Biochemist: This site on an N-acetyltransferase from a Chloroflexota bacterium mixes hydrophobic side chains on its strands with nearby acids and bases. How does a nanobody cover the greasy parts without leaving buried charges unpaired?

The target sequence is: MNDTPGEGPRIVDAPDAGRYEARLDGQLVGFSEYRLRQDRIIFVHTVVLPEFEGRGFGSRLAAGALDDARARGLSVVPRCPFIAAYIRGHPAYADLVSGSAGEGPAQPAVD

The starting nanobody is: QVQLQESGGGLVQPGGSLRLSCAASGTISNLKYLGWYRQAPGKERELVASIFKNGRADYAESVEGRFTISRDNVKNTLYLQMNSLKPEDTAMYYCRDPVRNSWGQGTQVTVSS

Structural biologist: Every structure and binding outcome here is computed, not measured. Numbering runs sequentially along each chain, without an antibody scheme. At the start, binder Y33, F52, P98 and V99 together cover target F31, V47, L49 and P50. Around them, binder K32, R56 and R96 pair with target E51, E53 and E33, respectively.

Biochemist: What does Y33S/V99E do, in CDR1 and CDR3?

Structural biologist: Computed binding goes down sharply. Binder Y33 lies against target F31 and V47 and hydrogen-bonds to H45, while binder V99 touches target L49. The variant has no reliable placement, so its contacts are unknown. A small polar residue and an acid probably suit this hydrophobic surface poorly. The starting design remains the incumbent.

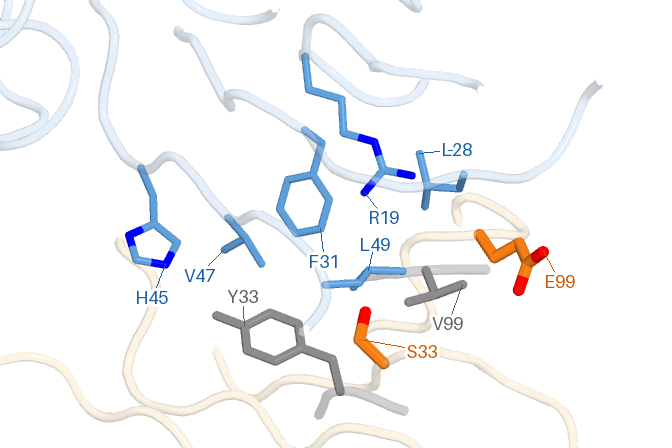
Y33S/V99E near target F31, H45, V47 and L49, with old side chains gray, new ones orange and target residues blue. Each close-up shows one of several predicted models, with close polar atoms joined by dashes; the text follows the consensus of the predictions, so the two can differ.

Biochemist: What about R56Y/D58N, in CDR2?

Structural biologist: It ranks far worse and is dropped. Tyrosine cannot reproduce the salt bridge from binder R56 to target E53, whereas binder D58 has no consistent contact to lose. That makes R56Y the likelier culprit, but the edits come together and yield no trustworthy complex.

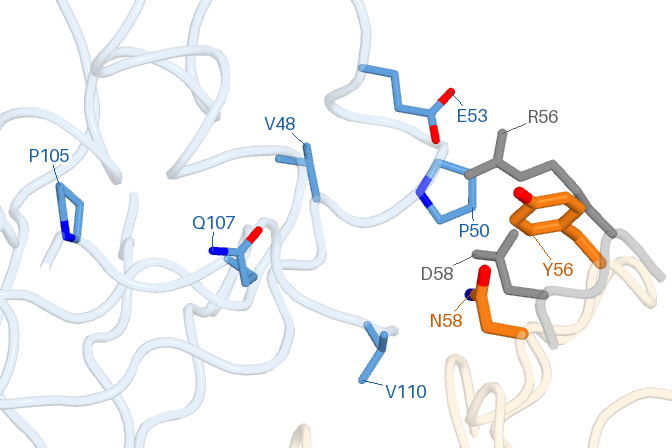
R56Y/D58N beside target P50, E53 and Q107.

Biochemist: And R56E alone?

Structural biologist: It is predicted to weaken binding greatly, so arginine stays. The variant's position on the target is uncertain, but an acid facing target E53 would presumably turn attraction into repulsion.

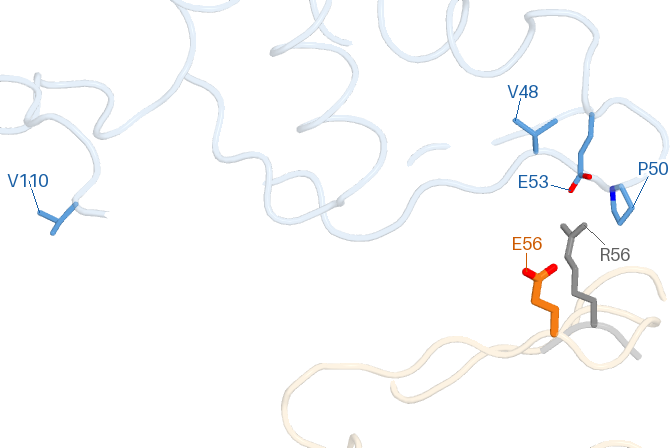
R56E with target V48, P50, E53 and V110.

Biochemist: How does D58F fare?

Structural biologist: Computed binding is about unchanged. Where aspartate has no regular partner, phenylalanine rests against target H45 and Q107. The ring fits, but the added contact brings no clear gain, and the incumbent stands.

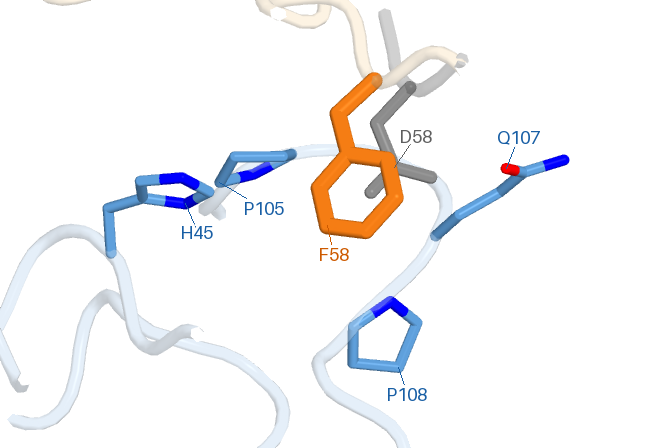
D58F beside target H45 and Q107.

Biochemist: What happens with Y33F/Y59G?

Structural biologist: This is expected to be a much weaker binder and is set aside. It has no dependable bound structure. Phenylalanine lacks the hydroxyl for the hydrogen bond to target H45. Binder Y59, in CDR2, makes no lasting contact, but glycine could loosen the backbone there. Either edit might be responsible.

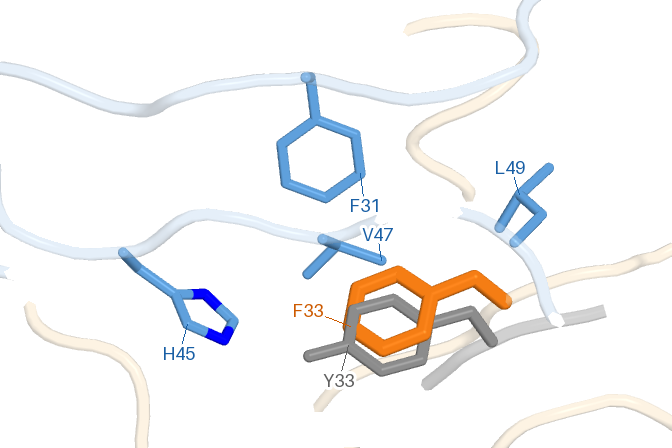
Y33F among target F31, H45, V47 and L49.

Biochemist: And Y33R/Y59R/N101H?

Structural biologist: Computed binding falls steeply, and none of these edits is kept. Arginine at binder position 33 would bring charge against target F31 and V47, while N101H alters a CDR3 residue that touches target A17. With no credible complex and three edits at once, that explanation is tentative.

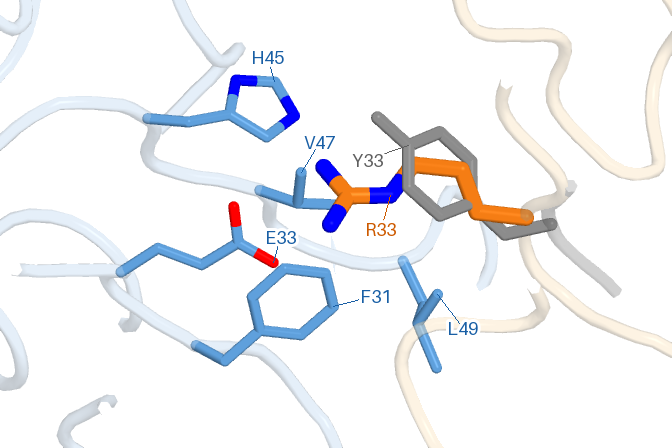
Y33R, with the variant laid onto the earlier design's pose, near target F31, E33, H45 and V47.

Biochemist: What of F52W/D58K/Y59W, all in CDR2?

Structural biologist: The combination is expected to reduce affinity greatly, leaving the incumbent in place. Of the three original residues, only F52 steadily touches the target, at V47 and P50. Tryptophan may be too bulky there, although the variant cannot be placed well enough to tell.

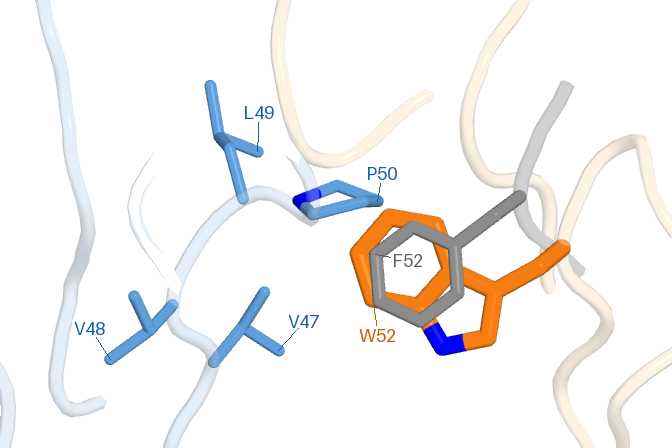
F52W beside target V47, V48, L49 and P50.

Biochemist: What does Y33L do?

Structural biologist: It is predicted to strengthen binding, and this variant becomes the incumbent. Leucine keeps the contacts with target F31 and V47 while giving up the hydrogen bond to H45. That suggests hydrophobic coverage matters more at this position than the polar bond.

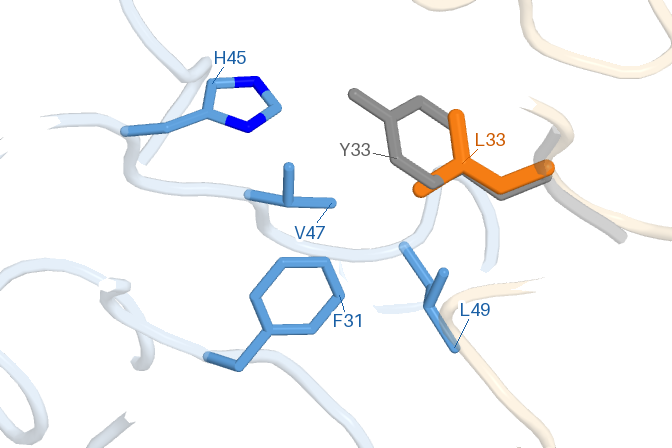
Y33L among target F31, H45, V47 and L49.

Biochemist: On that background, how about Y59F/P98I?

Structural biologist: Computed binding goes up, and both edits carry forward. Binder Y59 only grazes target A106, and F59 has no regular contact. In CDR3, isoleucine keeps proline's contact with target F31 and its backbone hydrogen bond to target R19. Nearby, the binder's V99 backbone gains a hydrogen bond to R19, and binder R96 gains one to the backbone of target A17, though binder D58 loses a contact with target Q107. Removing proline may let CDR3 settle more closely, but neither edit is tested alone.

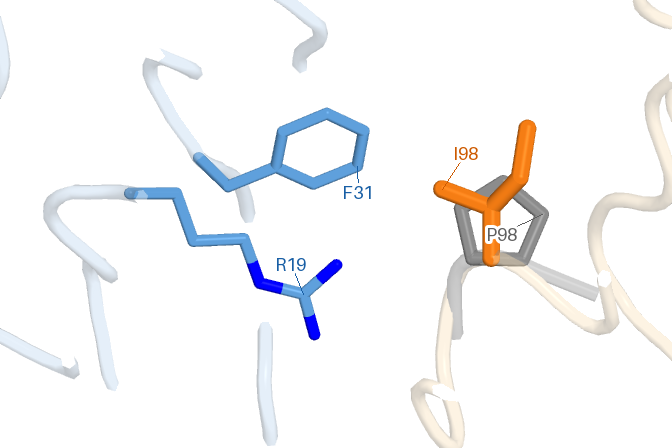
P98I beside target R19 and F31.

Biochemist: What comes of F52V/I98V/V99I?

Structural biologist: It ranks far worse than the incumbent and is discarded. Binder positions 98 and 99 keep their backbone bonds to target R19 and their contacts with F31, L28 and L49. Valine at binder position 52 still reaches target P50 but no longer V47. Losing the ring's reach is a plausible cause, though the CDR3 edits could contribute.

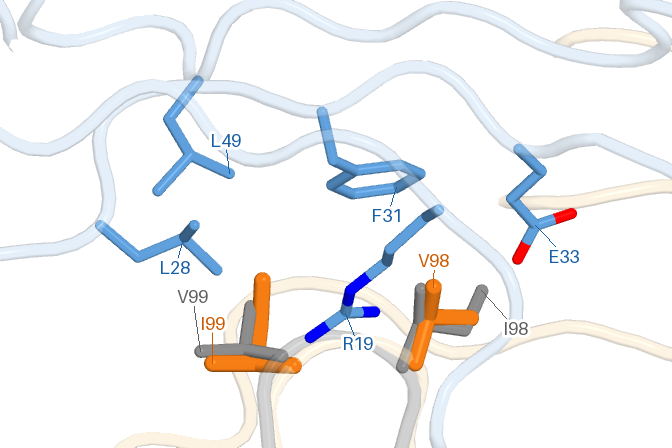
I98V/V99I with target R19, L28, F31 and L49.

Biochemist: And the reversal, L33Y?

Structural biologist: It ranks about level, so leucine stays. Tyrosine covers target F31 and V47 as leucine does, and also touches and hydrogen-bonds to H45. Leucine's earlier advantage does not show on this background, and the contacts do not explain why.

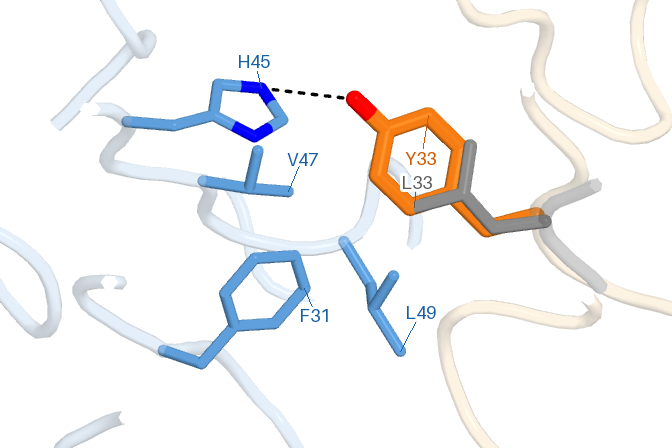
L33Y among target F31, H45, V47 and L49.

Biochemist: What about A57T, in CDR2?

Structural biologist: Predicted affinity hardly moves, and the edit is not kept. Alanine has no stable contact, while threonine just brushes target Q107, and binder D58 gains a hydrogen bond to that residue's backbone. Such a bond may merely replace one made to water.

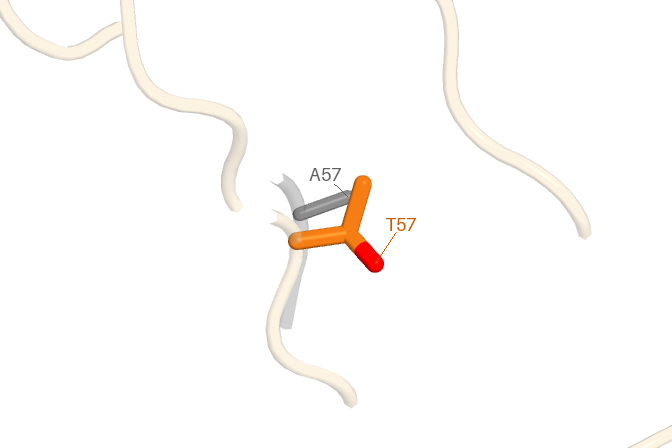
A57T, with no target residue close enough to be drawn.

Biochemist: How does L33Y/D58F/I98M do?

Structural biologist: It is expected to enhance affinity and becomes the incumbent. Tyrosine retains contact with target F31 and V47 and restores the hydrogen bond to H45. Binder F58 adds contacts with target H45 and Q107. Methionine, like isoleucine, touches target F31 and bonds through its backbone to R19. Its flexible chain may fit better, or the two rings may cooperate around H45. L33Y and D58F each change little alone, the latter on an earlier background, so no single edit can take the credit.

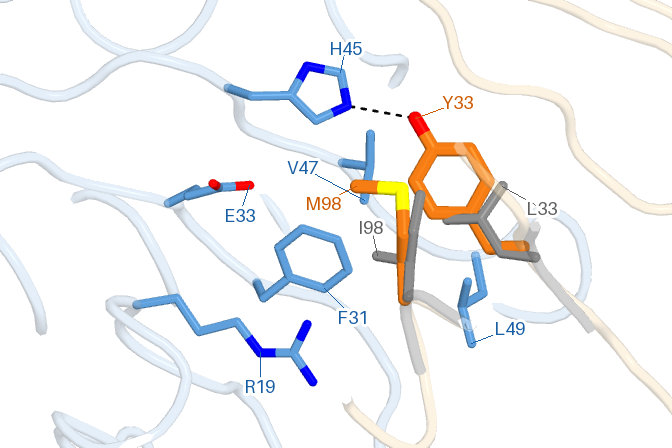
L33Y/I98M with target R19, F31, H45 and V47.

Biochemist: What is the result for Y33L/R96K/N101G?

Structural biologist: Computed binding drops a long way, and the incumbent holds. In CDR3, lysine loses arginine's salt bridge to target E33 and its hydrogen bond to the A17 backbone, yet remains near the positive target R19. Glycine loses the contact with A17, and leucine the bond to target H45. Since leucine is acceptable in earlier variants, the CDR3 losses seem the likelier cause.

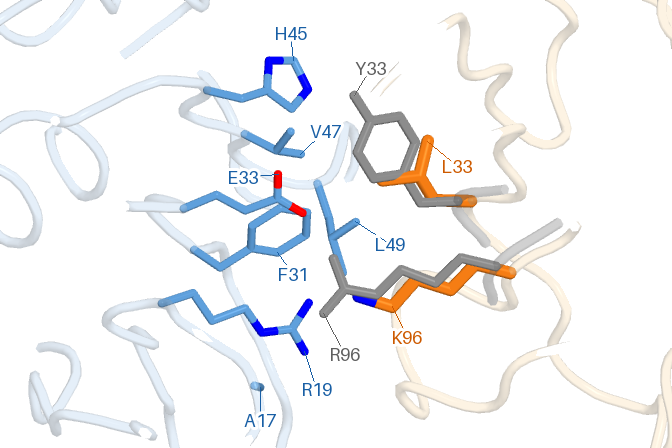
Y33L/R96K with target A17, R19, F31, E33 and H45.

Biochemist: And M98E/V99E?

Structural biologist: The pair is predicted to weaken binding substantially and is not adopted. Binder E98 keeps methionine's contacts and adds a salt bridge to target R19, but sits near the acidic target E33. Binder E99 still touches target L28 but loses L49 and the backbone bond to R19. Elsewhere, binder Y33 gains contact with target L49 but loses its bond to H45, and binder Y37 stops resting against target E33. One new ion pair apparently cannot pay for placing two acids on a largely hydrophobic patch.

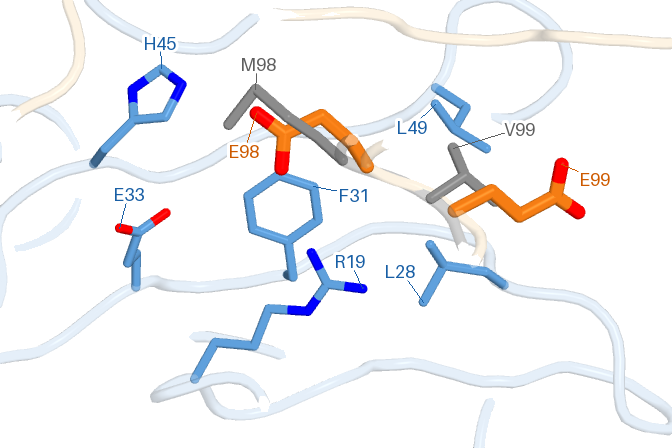
M98E/V99E with target R19, L28, F31, E33 and L49.

Biochemist: What does N54D/F59I do, in CDR2?

Structural biologist: Computed binding stays about the same, as does the incumbent. Either residue at binder position 54 only skims target P50, and neither at position 59 makes a persistent contact, which probably explains the tolerance.

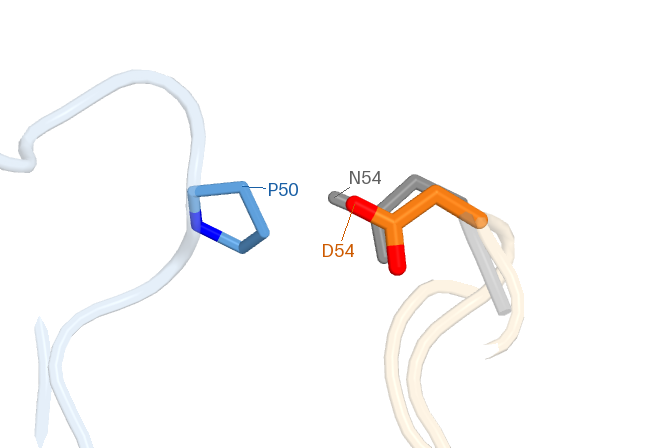
N54D beside target P50.

Biochemist: Which design is best overall?

Structural biologist: The one carrying D58F/Y59F/P98M relative to the start, with tyrosine back at position 33. It ranks far better than the starting nanobody, and its interface is predicted with confidence.

Its sequence is: QVQLQESGGGLVQPGGSLRLSCAASGTISNLKYLGWYRQAPGKERELVASIFKNGRAFFAESVEGRFTISRDNVKNTLYLQMNSLKPEDTAMYYCRDMVRNSWGQGTQVTVSS

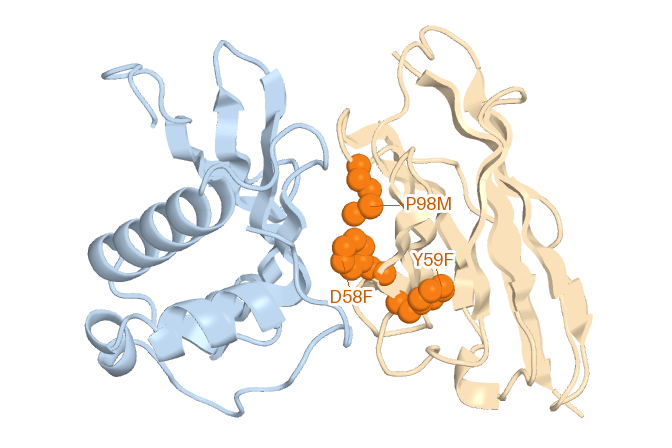
The whole final complex, with the target pale blue, the binder pale orange and the side chains changed by D58F/Y59F/P98M as orange spheres.

Biochemist: So what does this target want from a binder?

Structural biologist: The predictions favor a hydrophobic center. That means tyrosine or leucine at binder position 33, over target F31 and V47, and phenylalanine at 52, across target V47, L49 and P50. Nonpolar residues such as binder M98 and V99 cover target F31, L28 and L49 while their backbones bond to R19. Binder F58 fits against target H45 and Q107, though it shows no gain alone.

Around that center, they favor arginines at binder positions 56 and 96, facing target E53 and E33. The best design also keeps binder N101 against target A17, plus contacts that no edit tests directly: binder K32 with target E51, and framework Y37, E44 and L47 with target E33, the R35 and R37 pair, and H45, respectively. Binder positions 54, 57 and 59 tolerate some change.

The predictions argue against an acid at binder position 56. Less certainly, because those edits come in groups, they also disfavor serine or arginine at 33, acids at 98 and 99, a different size at 52, and lysine at 96.